Shaping an antibody against the copper chaperone CopZ

An arginine on a strand of CopZ, with a glutamate and another arginine close by, gives this site its charged character. The target is this copper chaperone from Bacteroidota, and the binder is an antibody Fv. Nothing here is measured: every effect on binding is inferred from computer models of the complex and ratings of their interfaces.

Target sequence: MTTVEIFKTNVCEPRTGQRLIKKLLRHYPEARINFDLEDCDRVLRVEGRLLSSEQIAATLQNEGFECEVLN

Starting antibody: VH: QVQLQESGPGLVKPSETLSLTCAVSGHSISSNAYWGWIRQPPGRGLEWIGSIYHSGSSYTNPSLKSRATISVDTSKNQFSLKLNSVTAADTAVYYCARLHLFKTGIDYWGQGTLVTVSS VL: DIQLTQSPSFLSASVGDRVTIICRASQGVSFILAWYQQKPGKAPKLLIYAASRLQSGVPSRFSGSGSGTEFTLTISSLQPEDFATYYCQQFYSYPFTFGQGTKVEIK

The two are predicted to dock like this:
């Protein structure tokens, strides 16, 4: 079952976003992952199978960035 | 300003293929969006048919049992729907649409085109 | 598939009334739900996205709330131009599905 997870982050730079996407793709190689860095919440969208919001958040947090489910 | 316009035949015979094209203007189809098709039988509710990303990766509603194919032509800034083996149950207004990835909502709709399946 | 069930299916109200429409999902959809308004002969129009966020150009009398399996669209003071059919739609899981609609009539 393919699902969607949406996160608020503090990622500001496109190159950082690309690097984080590569790291997330290691866990979810078939996922579609996008940042909206122009949004005030610096939104991260992950679409894929068997997603863990905790693992996604931890991946960014381990790199020194904020990441929490957007509501 | 983004505009979407459906085009294609308004009358299709049973067992044939329904074919529609959506022209996108005021915005690149190669953006961070899904490009989708929704239909509405006369006097009835809305049904999501499917969507396509500009890379060509698509998803169609399993309820259509693989009869639907969505394609994209980025050089023409257009995307298309083909629905095979149509019956009277496929008579509907067909909308093309943009699904905003980050809002997760359809923020632009075409005006809709009625397709009637009849002999 | 995630089914969305709207309540009520039909509603009759007077100008100035507070109107509430409920959308219930058969499975959790987080906050990833949108509301649309459709007037006869027109394409639907996005009102609310992400359960509670107002689309640009939509009057502030419209509001949304909820998460998980239950969502509410509220019109704080019904206006004559609010005569329409309202739909919810989830974008959490494929296939994306719509509620059956709620037709709002002005008395």
């Amino acid at each position: 079952m393919t699902t969607v997870e949406i996160f608020k982050t503090n990622v500001c730079e496109p190159r950082t976003g690309q690097r984080l996407i590569k790291k997330l793709l290691r866990h979810y190689p078939e996922a579609r992952i996008n940042f909206d860095l122009e949004d005030c919440d610096r939104v991260l969208r992950v679409e894929g199978r068997l997603l863990s919001s905790e693992q996604i958040a931890a991946t960014l947090q381990n790199e020194g960035f904020e990441c929490e489910v957007l509501n | 300003q983004v505009q979407l316009q459906e085009s294609g035949p308004g009358l299709v015979k049973p067992s044939e293929t329904l074919s529609l094209t959506c022209a996108v203007s005021g915005h690149s189809i190669s953006s961070n969006a899904y490009w989708g098709w929704i239909r509405q039988p006369p006097g009835r509710g809305l049904e999501w048919i499917g969507s396509i990303y500009h890379s060509g990766s698509s998803y169609t509603n399993p309820s259509l049992k693989s009869r639907a194919t969505i394609s994209v032509d980025t050089s023409k800034n257009q995307f298309s729907l083909k629905l095979n083996s149509v019956t009277a149950a496929d008579t509907a207004v067909y909308y093309c649409a943009r699904l905003h990835l980050f809002k997760t909502g359809i923020d632009y709709w075409g005006q809709g085109t009625l397709v009637t399946v009849s002999s | 598939d995630i089914q969305l069930t709207q309540s009520p299916s039909f509603l009759s109200a007077s100008v100035g009334d507070r109107v509430t429409i409920i959308c219930r999902a058969s499975q959790g959809v987080s906050f990833i739900l949108a509301w649309y308004q459709q007037k006869p002969g027109k394409a639907p129009k996005l009102l609310i996205y992400a359960a509670s966020r107002l689309q640009s150009g939509v009057p502030s009398r419209f509001s949304g709330s909820g998460s998980g399996t239950e969502f509410t669209l509220t019109i704080s003071s019904l206006q004559p131009e609010d005569f329409a059919t309202y739909y919810c739609q989830q974008f959490y899981s494929y296939p994306f599905t719509f509620g059956q609609g709620t037709k709002v009539e002005i008395k």

Heavy and light chain residues carry the prefixes H: and L:, and target residues have none. Numbering is sequential along each chain. Each mutant is built on the current lead, the best design so far, and compared with it.

What does L:S30R do in CDR-L1, where the serine makes no steady contact with CopZ? The swap is expected to enhance affinity and is kept. The arginine forms a salt bridge with E5, probably because its long side chain reaches a charge that serine cannot.

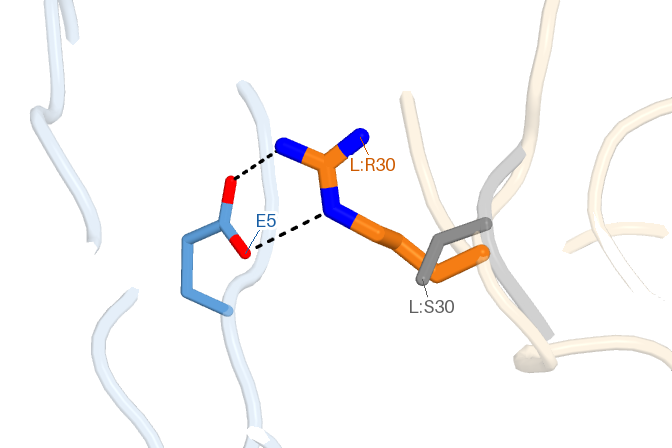
L:S30R beside E5, with the old side chain in gray, the new one in orange and the target in blue. The close-ups each come from a single predicted structure, whose polar contacts are dashed; the discussion ignores those that don't recur across predictions.

How does H:Y34D fare in CDR-H1, where the tyrosine lies against R32 and E47 and hydrogen bonds to both? It is expected to enhance affinity greatly and joins the lead. The aspartate forms a salt bridge with R32, and H:Y53 gains a hydrogen bond to N34. These gains seem to outweigh the lost ring contacts and the nearby like charge of E47.

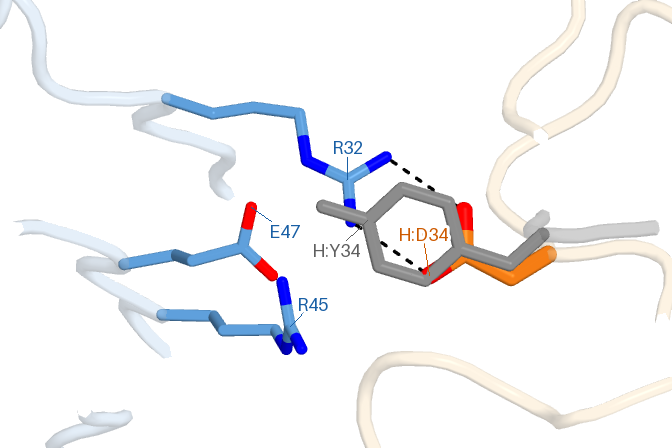
H:Y34D with R32, R45 and E47.

What follows from L:S93Y in CDR-L3, where the serine only grazes M1, T2 and T3? Predicted affinity falls, so the serine stays. The tyrosine rests against M1 and T3, and these contacts do not explain the loss. The position may suit a smaller side chain.

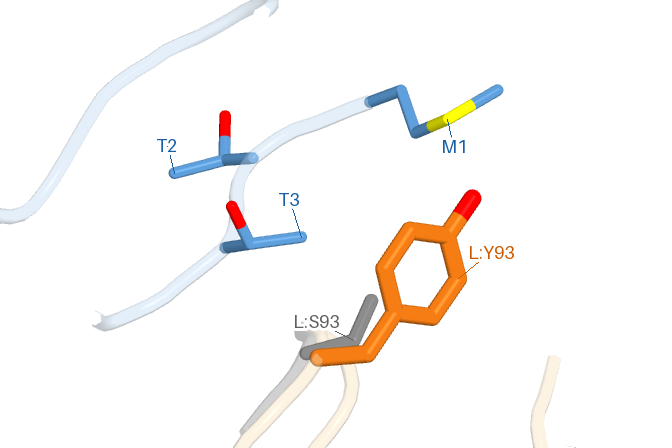
L:S93Y with M1, T2 and T3.

What about L:Y94N, given that this CDR-L3 tyrosine lies against T2 and E47, hydrogen bonds to E47 and pairs its backbone with that of T2? A large reduction in affinity is expected, and the mutant is dropped. Asparagine hardly reaches either residue, both hydrogen bonds disappear, and H:Y59 loses its contact with T2. This corner of the interface appears to loosen as a whole.

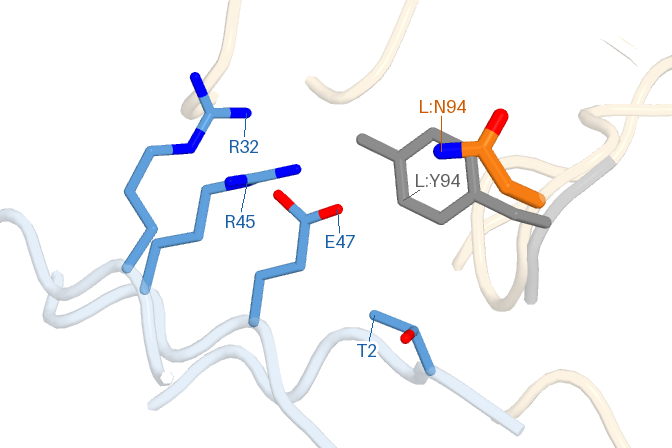
L:Y94N with T2, R32, R45 and E47.

How does H:Y53R behave in CDR-H2, where the tyrosine leans on R32 and hydrogen bonds to N34? It is expected to reduce affinity and is set aside. The arginine still touches R32 and forms a salt bridge with E47, while H:S57 and L:Y94 gain hydrogen bonds to R32. However, it gives up the bond to N34 and brings positive charge close to R32 and R45, where repulsion likely outweighs the gains.

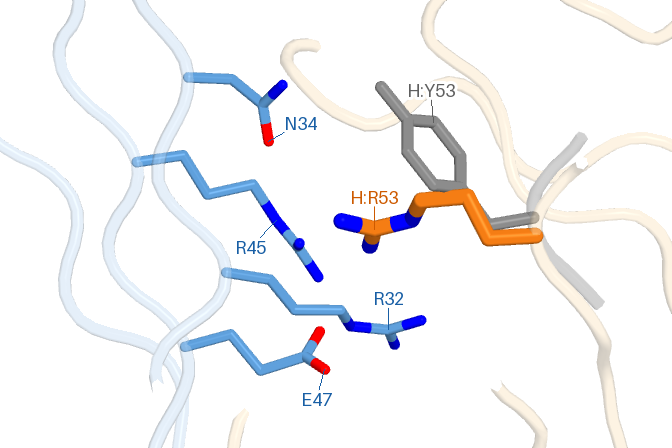
H:Y53R with R32, N34, R45 and E47.

What happens with H:Y59N, which replaces a CDR-H2 tyrosine resting on T2? Expected affinity holds about level, and the lead is unchanged. The asparagine leaves T2 and only brushes E47, suggesting that the ring's contact contributes little.

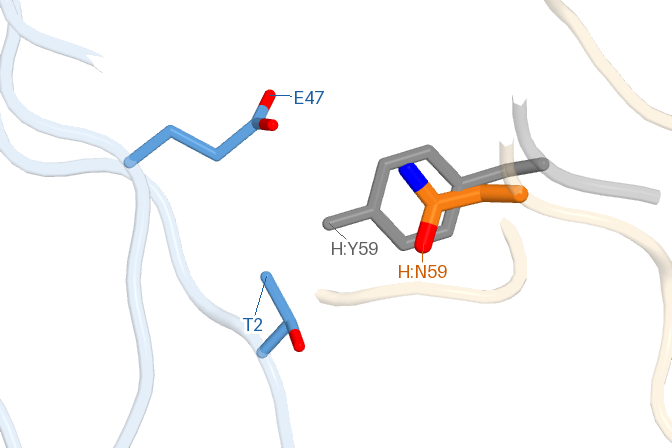
H:Y59N with T2 and E47.

What comes of pairing L:F31Q, at a CDR-L1 ring touching N71, with L:F91W, at a CDR-L3 ring skimming V4? Little change in affinity is predicted, and neither swap is kept. Glutamine maintains the N71 contact, tryptophan only skims V4 and R45, and H:Y53 loses its bond to N34. Both positions may be tolerant, though opposite effects could be cancelling.

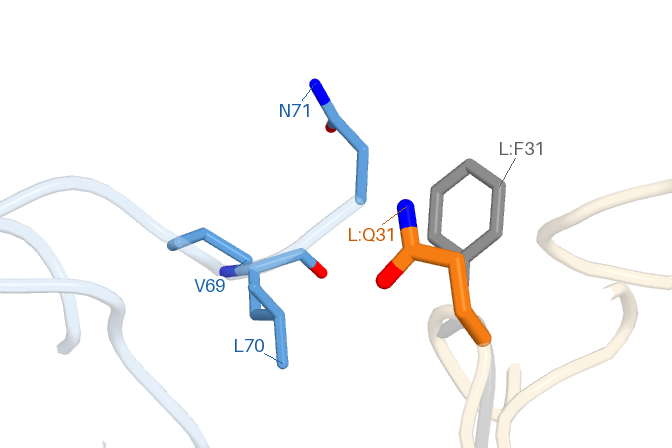
L:F31Q with V69, L70 and N71.

How does L:Y94V compare with the tyrosine that spans T2 and E47? This mutant is expected to reduce affinity, so the tyrosine remains. Valine keeps the backbone bond and side-chain contact with T2 but misses E47. H:Y59 now touches and hydrogen bonds to E47, and L:F31 meets L70, while H:T104 loses I6. Holding on to T2 may explain why valine costs less than asparagine.

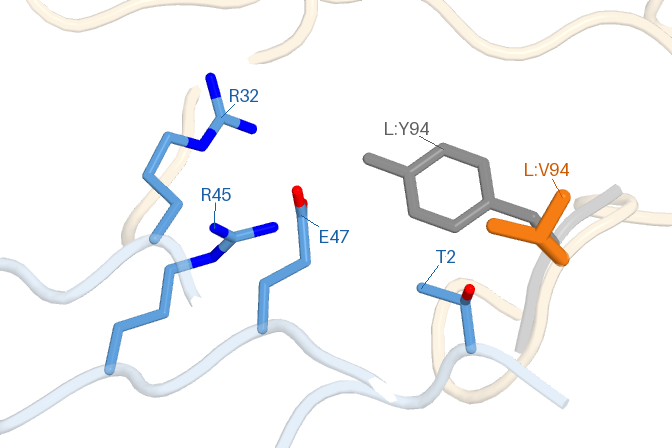
L:Y94V with T2, R32, R45 and E47.

What is the effect of H:F102L in CDR-H3, where the ring nestles among N34, F35, D36, V43 and R45? The models point to reduced affinity, and the swap is discarded. Leucine retains only D36 and V43, although H:L101 picks up R32. A broad, flat ring probably covers this patch better than a smaller, branched side chain.

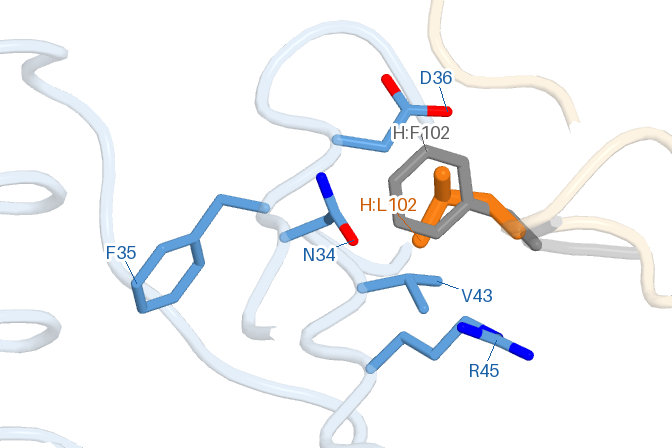
H:F102L with N34, F35, D36, V43 and R45.

And H:L101I, at the neighbouring leucine that lies along R45 and hydrogen bonds to it through the backbone? Affinity is expected to stay much the same, and the lead keeps its leucine. Isoleucine preserves both interactions and also touches N34. The backbone bond plausibly makes the exact side-chain shape less important.

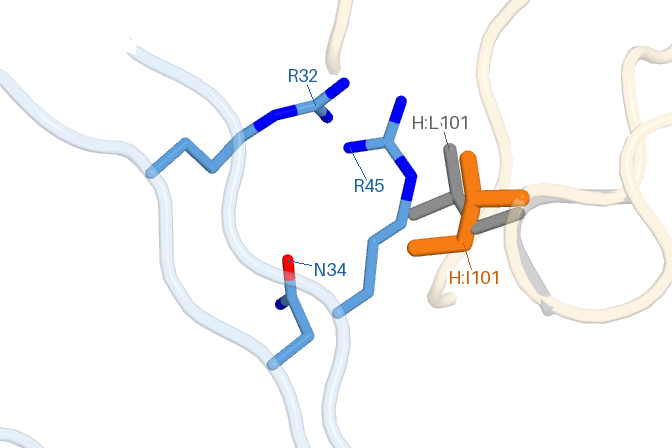
H:L101I with R32, N34 and R45.

What results from combining L:Q27F, at a CDR-L1 glutamine that grazes M1, with L:Y94D, at the tyrosine holding T2 and E47? The pair is expected to reduce affinity sharply and is left behind. Phenylalanine settles against M1, but aspartate loses the tyrosine's contacts and puts negative charge near E47. H:Y53 also lets go of N34, and H:Y59 of T2. The asparagine mutant makes L:Y94D the likelier cause, though its share is not isolated.

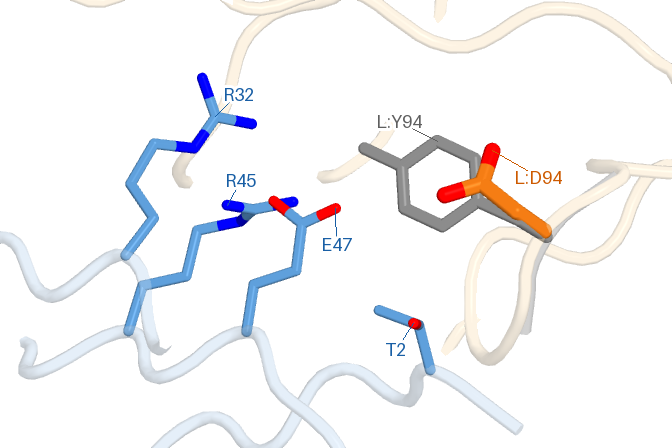
L:Y94D with T2, R32, R45 and E47.

How do L:I32L and L:S93A work together, when the CDR-L1 isoleucine touches V4 and the serine lightly meets M1, T2 and T3? Enhanced affinity is expected, and both swaps enter the lead. Leucine reaches I6 as well as V4, alanine sits against M1, and L:F31 gains L70. A closer nonpolar fit is a plausible reason, but neither swap can be credited alone.

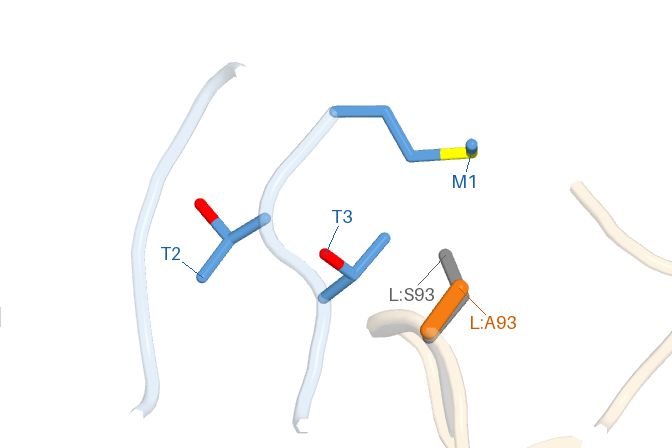
L:S93A with M1, T2 and T3.

What does L:Y92H change in CDR-L3, where the tyrosine covers T3 and V4 and shares a backbone hydrogen bond with V4? Predicted affinity scarcely moves, so the lead stands. Histidine gives up the ring contacts but keeps that bond and adds another to the V4 backbone, while L:F96 comes against V4. The gains and losses seem to balance.

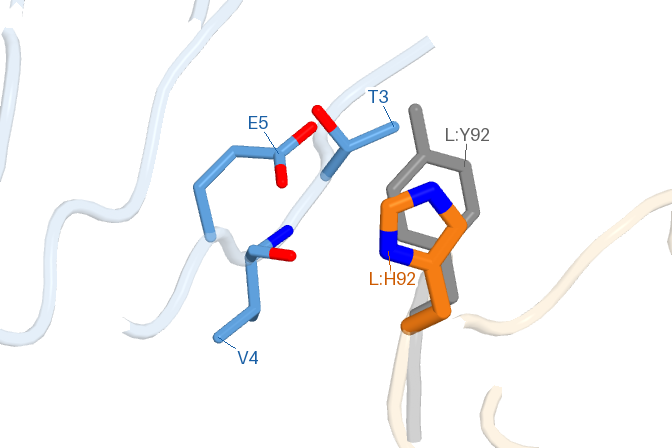
L:Y92H with T3, V4 and E5.

What happens when H:L101M, at the leucine along R45, accompanies L:Y94K, at the tyrosine across T2 and E47? No clear shift in affinity is expected, and neither is adopted. Methionine keeps the R45 interactions and adds N34. Lysine keeps both T2 interactions and forms a salt bridge with E47. Elsewhere, L:F96 gains V4, H:Y53 loses its N34 bond and H:Y59 leaves T2. Lysine may stand in for tyrosine by engaging the same partners, though methionine could be masking a cost.

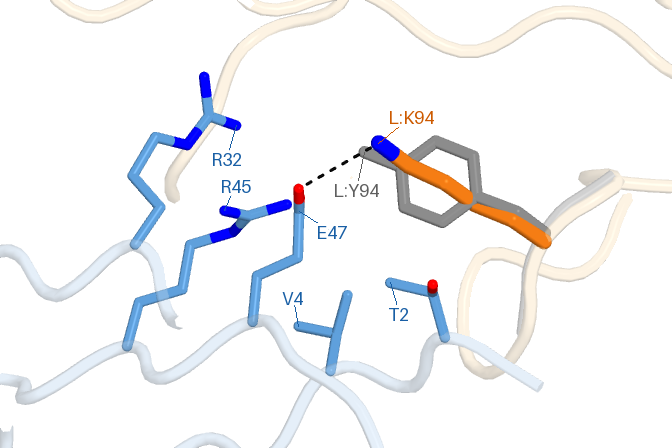
L:Y94K with T2, V4, R32, R45 and E47.

How does H:Y53D fare in place of the tyrosine that touches R32 and bonds to N34? Expected affinity is essentially unchanged, and the tyrosine is retained. The aspartate trades those contacts for a salt bridge with R32, apparently an even exchange. Together with the arginine mutant, this suggests the spot tolerates negative charge better than positive.

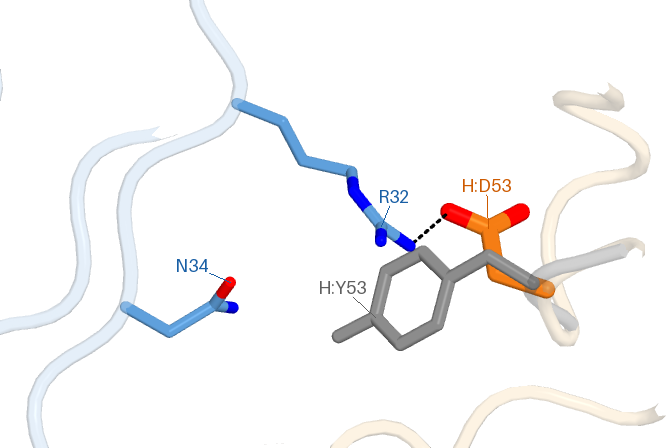
H:Y53D with R32 and N34.

The best design overall carries H:Y34D, L:S30R, L:I32L and L:S93A. Its interface is modelled with confidence, and it is expected to bind much more strongly than the starting antibody.

Final antibody: VH: QVQLQESGPGLVKPSETLSLTCAVSGHSISSNADWGWIRQPPGRGLEWIGSIYHSGSSYTNPSLKSRATISVDTSKNQFSLKLNSVTAADTAVYYCARLHLFKTGIDYWGQGTLVTVSS VL: DIQLTQSPSFLSASVGDRVTIICRASQGVRFLLAWYQQKPGKAPKLLIYAASRLQSGVPSRFSGSGSGTEFTLTISSLQPEDFATYYCQQFYAYPFTFGQGTKVEIK

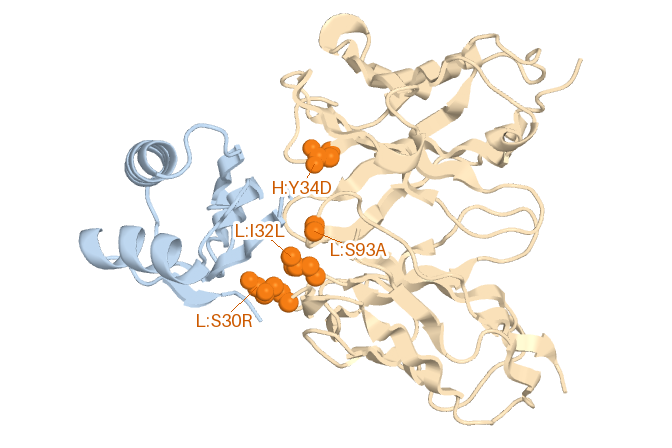
The whole final complex, with CopZ in pale blue, the antibody in pale orange and the changed side chains as orange spheres.

For this target, the predictions favor matched charges: an aspartate at H:34 for R32 and an arginine at L:30 for E5. They favor phenylalanine at H:102 over the patch around D36, V43 and R45, and a residue at L:94 that holds both T2 and E47, as tyrosine does and lysine may. Leucine at L:32 against V4 and I6 is favored in combination with a small alanine at L:93. H:101 and L:92 accept some variation, with their backbone hydrogen bonds intact in every variant tried. The predictions argue against positive charge at H:53, a bulky ring at L:93, a smaller side chain at H:102, and short side chains at L:94, especially polar or acidic ones.